# Antibody mutations against a Geodermatophilus DUF2695 protein

The target is a DUF2695 domain-containing protein from Geodermatophilus.

Target sequence: MAPTGDVAPGCEAALLPLDRSQLDALREHVEALLAAGGCDQTHRATDAWAADHGIAPDRLHQGLEEYGGFCDCEVVMNVDPALVFEPGGQTAGGPSSR

Starting Fv, numbered sequentially along each chain: VH: QVQLVQSGAEVKKPGSSVKVSCKASGGTFSRRVINWVRQAPGQGLEWMGGIFALLDYANYAQKFQGRVTITADKSTSTAYMELSSLRSEDTAVYYCARLVPPNRRRPYEEPVWGQGTTVTVSS VL: QSVLTQPPSASGTPGQRVTISCSGSSSNTDIISVNWYQQLPGTAPKLLIYDDNKRPSGVPDRFSGSKSGTSASLAISGLQSEDEADYYCAALLRSGPATVFGGGIKLTVL

A model of the two together, with the target as the first chain:
């Protein structure tokens, strides 16, 4: 852990610059585009969504790849909202539940 | 505990097709990749392709592109691999398998292999 | 077009350290991670190493893995006669679902 070694347990859920509803929306957008045109082994659909939502693509890619999302199809296959927003395992609303 | 059970051995003539089934039980099906791997007698393991049933998304090794079709039936938790235009060198044991995914943040999941299906291609 | 190349065979004596190599082809550098499998005759492959260097529970710590770029290595220290087997590297590729196996290496324990 870098110089900020006092990070609280919930900070690991912030590897993505998204809350749960945004991740769900991203995955739905990507899934729809994959159904129409398949995967080109890039984040093309992800990046289009990020631009429309004012999210920096570099930060988003880093977080997605930690969860196995190296391209659009892998965002749907591997970036599971339940795993991203653990612990809790339940339908917790996101990082703001205090 | 996930199990993968494959259809029985097949004897085929050159030029025909074979379709091997792989039924998953005891766990999730549609949100995991089912891979197909074959091994000819005395030879190494060879990945043929895989399917992510949720998206009906299959990917194939280039060697088999055009000859292999991988499908899934979510209602029966069954994947299928069909290999066409069979040749004698297609004689092999065909496995379905759930392999380790590339997600460093996922909990470890033990790989699961089916029992294998022997396909013999002879004239 | 991803191809993994392994030497066809290797040998060692009991107690020795043996290193088994696996190299990606020059035409493809999209390997995310490398796994290692041990296969005994007549059995399905057994996972020894995943995610380049991690050991599943129950795999002895004398097995270790490493990866640098598209090249990977499996090291077996304290070689034992039961280590005589075929060993495969397997790479997960960026475009999934896609995996490629090396050609396999027969390890003989003399």
């Amino acid at each position: 852990m870098a110089p900020t070694g006092d990070v609280a347990p919930g900070c690991e859920a912030a590897l993505l610059p998204l809350d749960r509803s945004q991740l769900d929306a991203l995955r739905e957008h990507v899934e729809a585009l994959l159904a129409a045109g398949g995967c080109d082994q890039t984040h093309r659909a992800t990046d289009a969504w990020a631009a429309d939502h004012g999210i920096a693509p570099d930060r988003l890619h880093q977080g997605l790849e930690e969860y196995g999302g190296f391209c659009d199809c892998e965002v749907v296959m591997n970036v599971d909202p339940a795993l991203v927003f653990e612990p809790g395992g339940q339908t917790a609303g996101g990082p703001s539940s205090r | 505990q996930v199990q993968l059970v494959q259809s029985g051995a097949e004897v085929k003539k050159p030029g025909s097709s074979v379709k091997v089934s792989c039924k998953a039980s005891g766990g999730t099906f549609s949100r995991r990749v089912i891979n197909w791997v074959r091994q000819a007698p005395g030879q190494g393991l060879e990945w043929m392709g895989g399917i992510f049933a949720l998206l009906d998304y299959a990917n194939y090794a280039q060697k088999f592109q055009g000859r292999v079709t991988i499908t899934a039936d979510k209602s029966t938790s069954t994947a299928y691999m069909e290999l066409s235009s069979l040749r004698s060198e297609d004689t092999a044991v065909y496995y379905c398998a759930r392999l380790v995914p590339p997600n460093r943040r996922r909990p470890y999941e033990e790989p699961v292999w089916g029992q294998g299906t022997t396909v013999t291609v002879s004239s | 077009q991803s191809v993994l190349t392994q030497p066809p065979s290797a040998s060692g004596t009991p107690g020795q350290r043996v290193t088994i190599s696996c190299s990606g082809s020059s035409s493809n550098t999209d390997i995310i991670s490398v796994n290692w499998y041990q296969q005994l005759p007549g059995t399905a492959p057994k996972l020894l190493i995943y995610d380049d260097n991690k050991r599943p529970s129950g795999v002895p710590d004398r097995f270790s893995g490493s990866k640098s770029g598209t090249s990977a290595s499996l090291a077996i220290s304290g070689l034992q006669s039961e280590d005589e087997a075929d060993y495969y590297c397997a790479a997960l590729l960026r475009s999934g679902p896609a995996t490629v196996f090396g050609g396999g290496i027969k390890l003989t324990v003399l």

Nothing here is measured in a laboratory: all structures and binding effects are computed predictions.

## Round 1

Problem: VH V33, in CDR-H1, grazes target M77. What does V33I do?

Solution: Affinity is expected to stay about the same, so the start remains the parent sequence. Isoleucine packs against target M77, but VH N103 loses its contacts, possibly offsetting the gain.

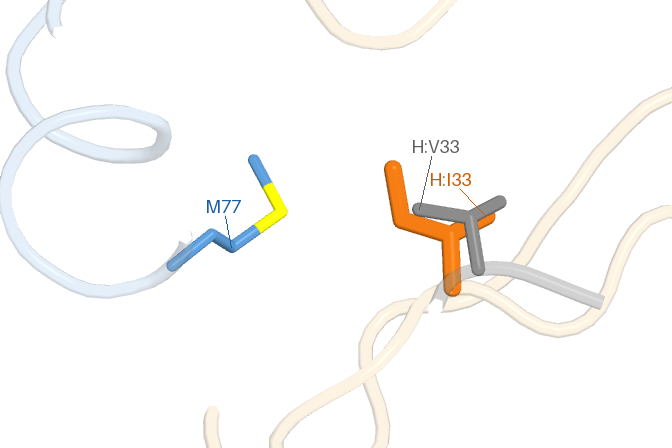
VH V33I beside target M77, with the old side chain gray, the new one orange and the target blue. In every panel, a dashed line is a polar contact in that particular model; a bond that most other predictions lack is treated as absent in the text.

## Round 2

Problem: VH R106, in CDR-H3, hydrogen-bonds to the target's N78 backbone and rests against its L83. How does R106Q fare?

Solution: Predicted affinity hardly moves, and the mutation is dropped. Glutamine keeps only the L83 contact, suggesting that the hydrogen bond is dispensable.

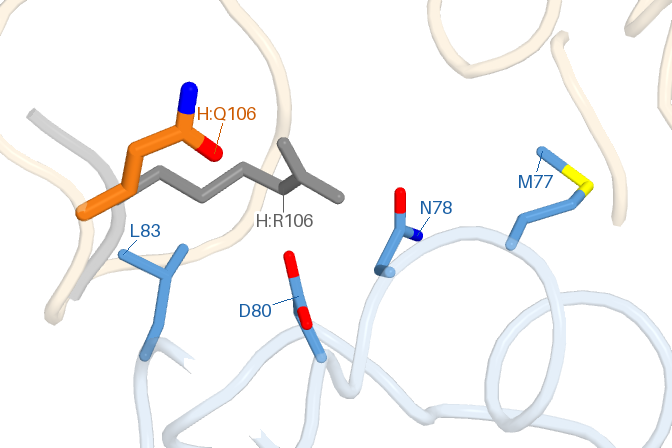
VH R106Q with target N78 and L83.

## Round 3

Problem: VH N103, in CDR-H3, lies against target Y67 and hydrogen-bonds to the backbone of target Y67 and N78. What follows from N103S?

Solution: No real change in affinity is expected, and the parent sequence stands. Serine makes no lasting contact, so asparagine's bonds apparently bring little net benefit.

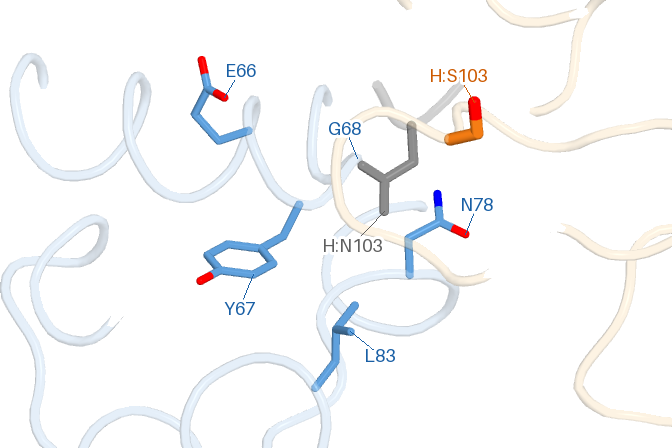
VH N103S with target Y67 and N78.

## Round 4

Problem: What if VH N103, with those same bonds to target Y67 and N78, undergoes N103G?

Solution: This is expected to enhance affinity greatly, and it joins the parent sequence. Glycine skims target residues E65 to G68. VH V33, F52 and Y57 gain packing against target M77, V76 and C39 respectively, though VH R105 loses its salt bridge to target E66. Since serine gives no such benefit, the loop may need glycine's minimal size or backbone freedom.

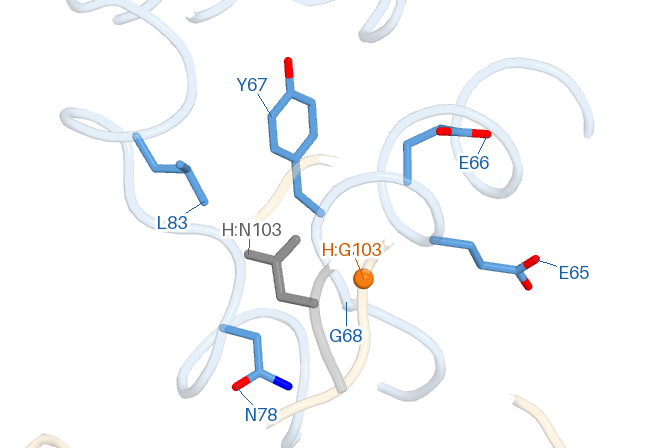
VH N103G with target E65, E66, Y67 and G68.

## Round 5

Problem: In CDR-H3, VH P102 rests on target F70 and VH P107 on target L83. VL R94, in CDR-L3, salt-bridges target E65 and also meets F70. What do VH P102S, VH P107E and VL R94Y do together?

Solution: The trio is expected to reduce affinity sharply and is discarded. Serine and tyrosine make only glancing contacts, and glutamate none that lasts. Lost packing, loop rigidity or charge pairing could each contribute.

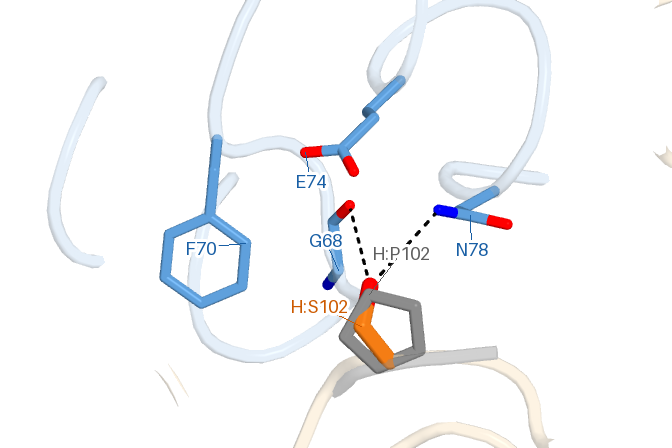
VH P102S with target G68 and F70.

## Round 6

Problem: VH R106 now lies against target Y67, N78 and L83, still bonding to the N78 backbone. What about R106S?

Solution: Reduced affinity is expected, so arginine stays. Serine trades those contacts for a hydrogen bond to the target's Y67 backbone, which might hold the loop in a less favorable position.

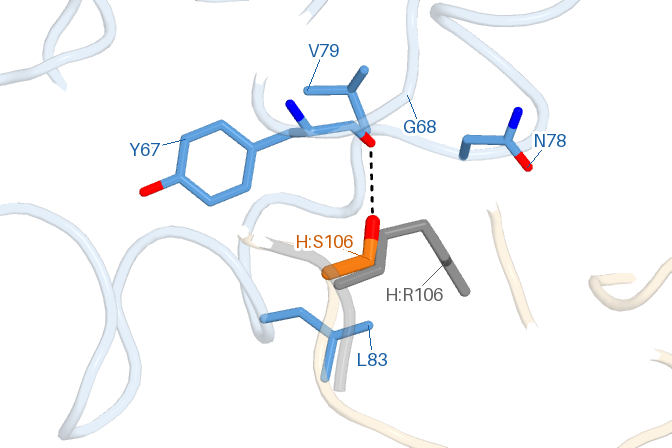
VH R106S with target Y67, N78 and L83.

## Round 7

Problem: VH A53, in CDR-H2, has no stable target contact. Does A53V matter?

Solution: It is expected to leave affinity much as it is, and is not kept. Valine only brushes target M77, while gains and losses at other positions seem to cancel.

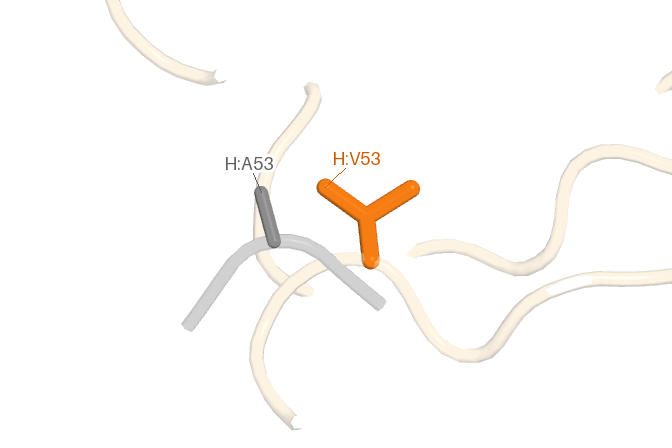
VH A53V, with no target residue near enough to draw.

## Round 8

Problem: VH Y57, in CDR-H2, covers target C39 and C73. What is the effect of Y57R?

Solution: The mutation is expected to reduce affinity and is set aside. Arginine scarcely contacts either cysteine, and its charge probably suits this nonpolar patch poorly.

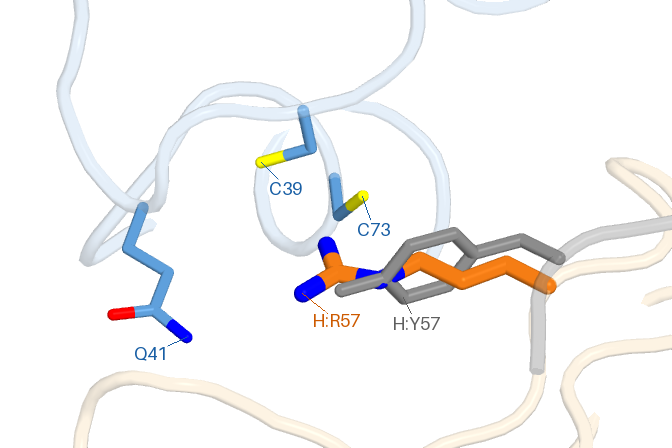
VH Y57R with target C39, Q41 and C73.

## Round 9

Problem: VL I32, in CDR-L1, sits against target F70. How does I32M compare?

Solution: Predicted affinity falls, so isoleucine remains. Methionine still meets F70, leaving the result unexplained by contacts; its more flexible chain may cost more to fix in place.

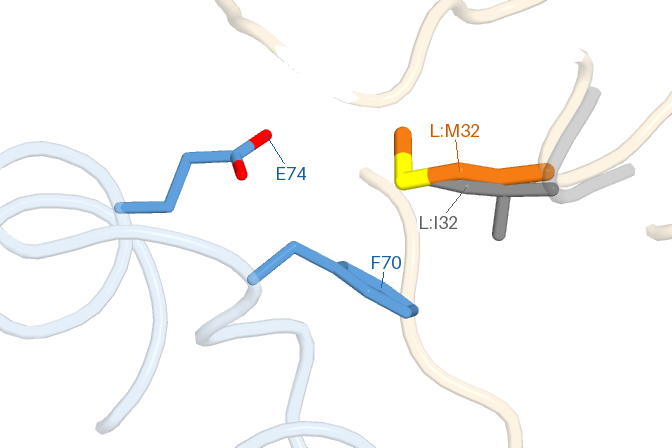
VL I32M with target F70 and E74.

## Round 10

Problem: VH R106 contacts target Y67, N78 and L83. What happens with R106G?

Solution: Affinity is expected to hold steady, and the parent sequence is retained. Glycine makes only faint contacts, but VH R32 bonds to the target's M77 backbone and VH P107 reaches target N78. With glutamine also tolerated earlier, serine's penalty seems to involve more than losing arginine.

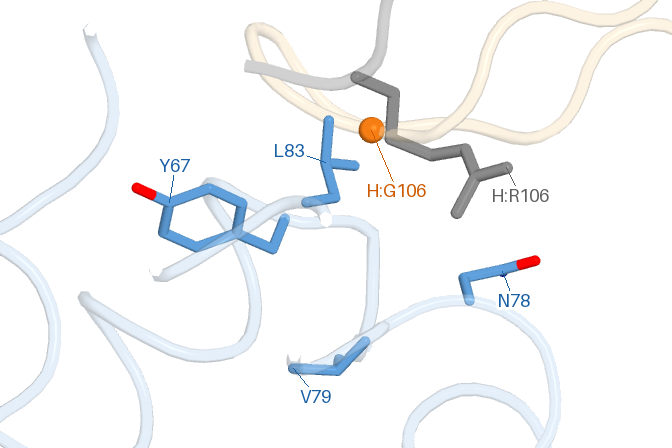
VH R106G with target Y67, N78 and L83.

## Round 11

Problem: VL R94 pairs with target E65 and leans on target F70. What does R94F bring?

Solution: Phenylalanine is expected to reduce affinity and is not adopted. It preserves the F70 packing but cannot form the salt bridge, which points to the value of that charge pair.

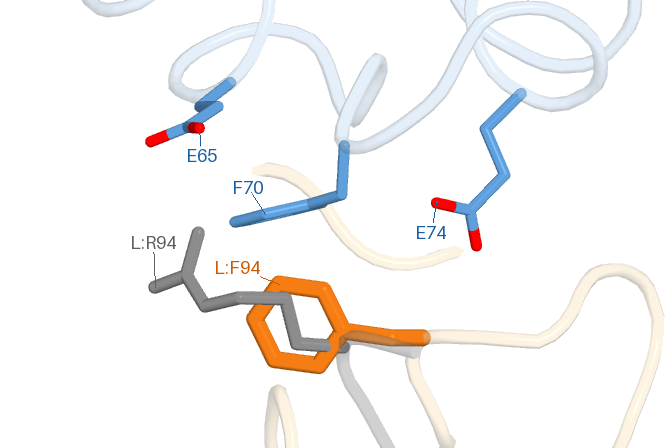
VL R94F with target E65 and F70.

## Round 12

Problem: VH R104, in CDR-H3, holds target E66 through a salt bridge and a backbone-to-backbone hydrogen bond. How does R104Y fare?

Solution: Expected affinity is essentially unchanged, and arginine stays. Tyrosine retains the backbone bond, so this salt bridge appears optional.

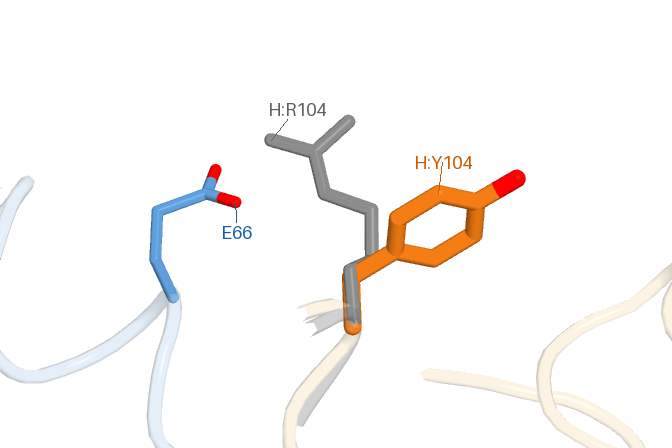
VH R104Y with target E66.

## Round 13

Problem: VH R31, in CDR-H1, lies near the like-charged target R27. VH L55, in CDR-H2, packs against target L34 and V76, and VL R94 engages target E65 and F70. What comes of combining VH R31A, VH L55T and VL R94L?

Solution: A large reduction in affinity is expected, and none is kept. Alanine grazes target M77, while threonine and leucine find no steady partner. Lost hydrophobic packing and the missing salt bridge are plausible causes, but their shares cannot be separated.

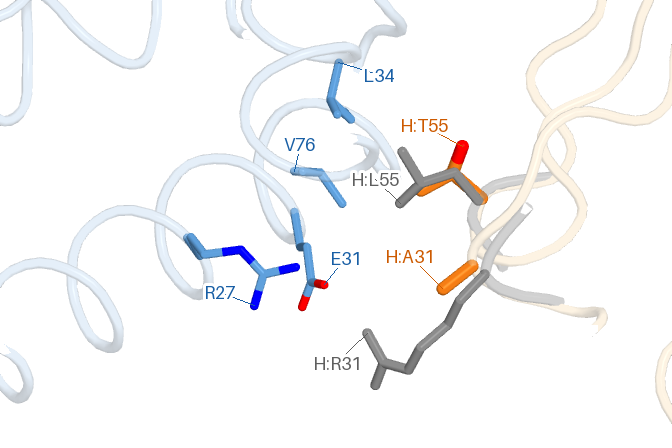
VH L55T and R31A with target R27, L34 and V76.

## Round 14

Problem: With VH R31 close to the positive target R27, what does R31A do alone?

Solution: It is expected to reduce affinity, so the parent sequence stands. Alanine has no stable contact, and the antibody shifts, with VL R94 leaving target F70 and VL P97 leaving target M77. That shift may outweigh any relief from repulsion.

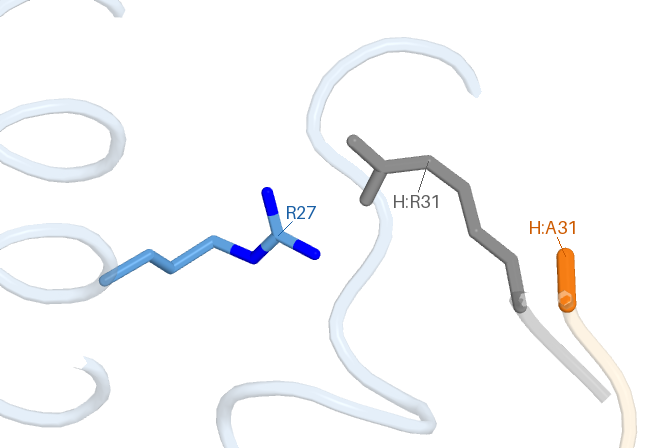
VH R31A with target R27.

## Round 15

Problem: VH G103 skims target residues E65 to G68. What follows from G103H?

Solution: Histidine is expected to reduce affinity greatly, and glycine stays. The new side chain only brushes target E66. VH R105 regains its salt bridge to E66, but VH R104 loses its backbone bond there, and packing at target V76 and M77 thins. Bulk here probably disturbs how the loop sits.

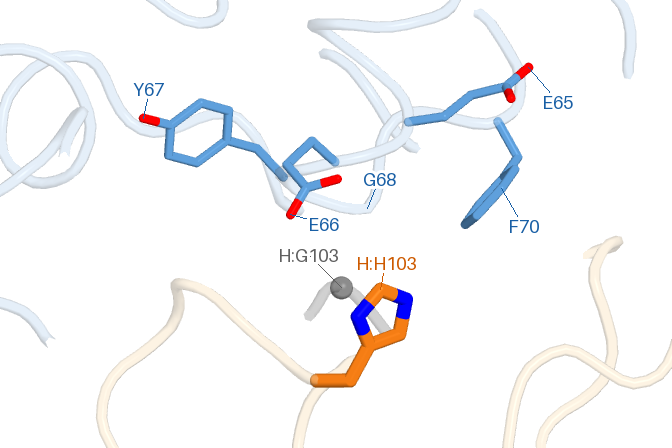
VH G103H with target E65, E66, Y67 and G68.

## Round 16

Problem: VH F52, in CDR-H2, rests on target V76 and M77. VH R32 in CDR-H1 and VL A98 in CDR-L3 lack steady contacts. What do VH R32L, VH F52Y and VL A98N do together?

Solution: The combination is expected to enhance affinity, and all three enter the parent sequence. Tyrosine packs against target C73, E74 and M77 and hydrogen-bonds to E74. Leucine grazes M77, asparagine has no lasting partner, and VH L54 and L55 gain packing against M77. Fuller coverage of these helical target residues may be the reason, though no single mutation can be credited.

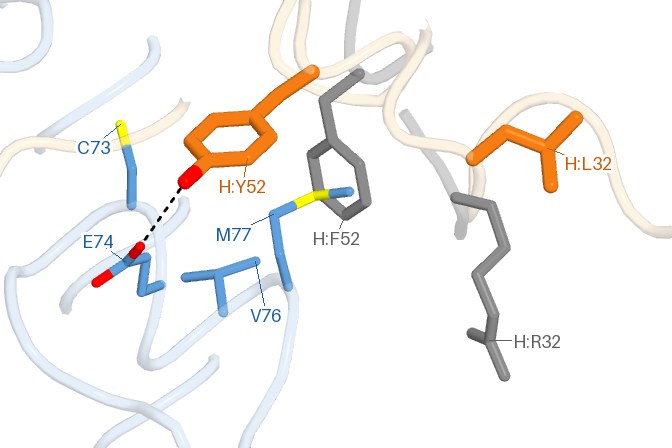
VH F52Y and R32L with target C73, E74, V76 and M77.

## Round 17

Problem: VH R105, in CDR-H3, lies against target L15, E66 and Y67, salt-bridges E66 and bonds to the backbone of target E66 and T91. How does R105K compare?

Solution: Similar affinity is expected, so arginine remains. Lysine keeps the packing and the E66 backbone bond, and salt-bridges target E12 instead. Either long, positive side chain seems to serve.

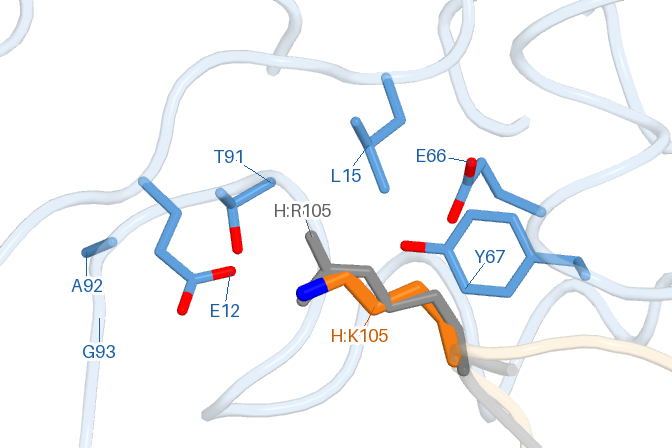
VH R105K with target E12, L15, E66 and Y67.

## Round 18

Problem: VH Y57 covers target C39 and C73 and now hydrogen-bonds to target Q41. What does Y57I do?

Solution: Enhanced affinity is expected, and the mutation is kept. Isoleucine contacts both cysteines and adds target L34, while Q41 now packs against VH N59 and hydrogen-bonds to VL N98. A compact hydrophobic residue probably fits this patch better than tyrosine or arginine.

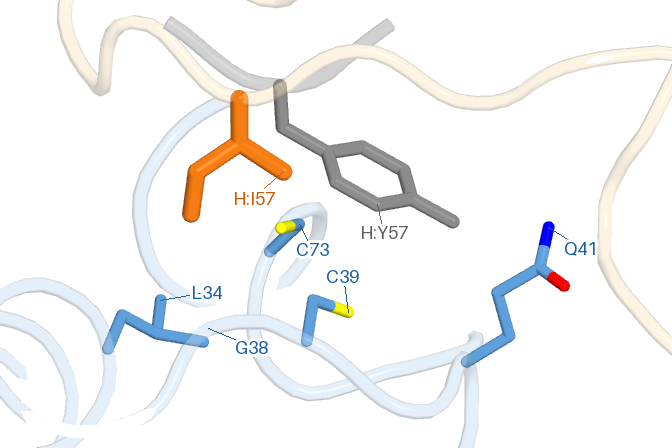
VH Y57I with target L34, C39, Q41 and C73.

## The best design and what the target wants

The best design carries VH R32L, F52Y, Y57I and N103G plus VL A98N, a set expected to enhance affinity greatly over the start.

Final sequence: VH: QVQLVQSGAEVKKPGSSVKVSCKASGGTFSRLVINWVRQAPGQGLEWMGGIYALLDIANYAQKFQGRVTITADKSTSTAYMELSSLRSEDTAVYYCARLVPPGRRRPYEEPVWGQGTTVTVSS VL: QSVLTQPPSASGTPGQRVTISCSGSSSNTDIISVNWYQQLPGTAPKLLIYDDNKRPSGVPDRFSGSKSGTSASLAISGLQSEDEADYYCAALLRSGPNTVFGGGIKLTVL

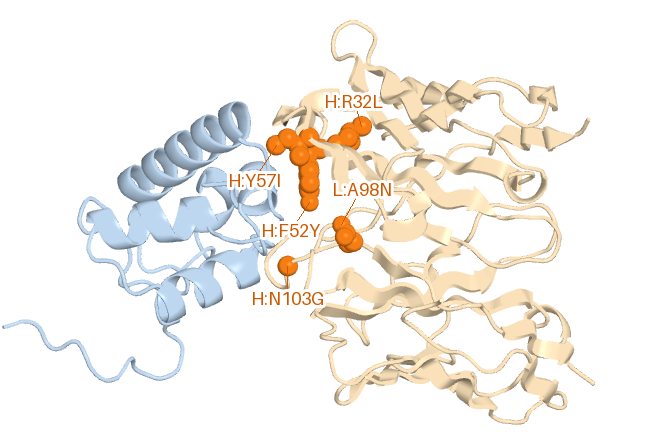
The final complex, with the target pale blue, the binder pale orange and side chains that differ from the start as orange spheres.

The predictions favor a largely hydrophobic CDR-H2 over target L34, C39, C73, V76 and M77, with an aromatic ring at VH 52, leucines at VH 54 and 55, and isoleucine at VH 57. In CDR-H3 they favor glycine at VH 103, the clearest single gain. The best model also has backbone bonds from VH 104 and 105 to target E66, a long positive side chain at VH 105, and prolines at VH 102 and 107 against target F70 and L83. VL I32 against target F70 and VL R94 paired with target E65 are both preferred to the replacements tried.

The predictions argue against bulk at VH 103, arginine at VH 57, serine at VH 106 and an uncharged residue at VL 94. They also favor keeping VH R31 over alanine, despite its apparent charge conflict in the starting design.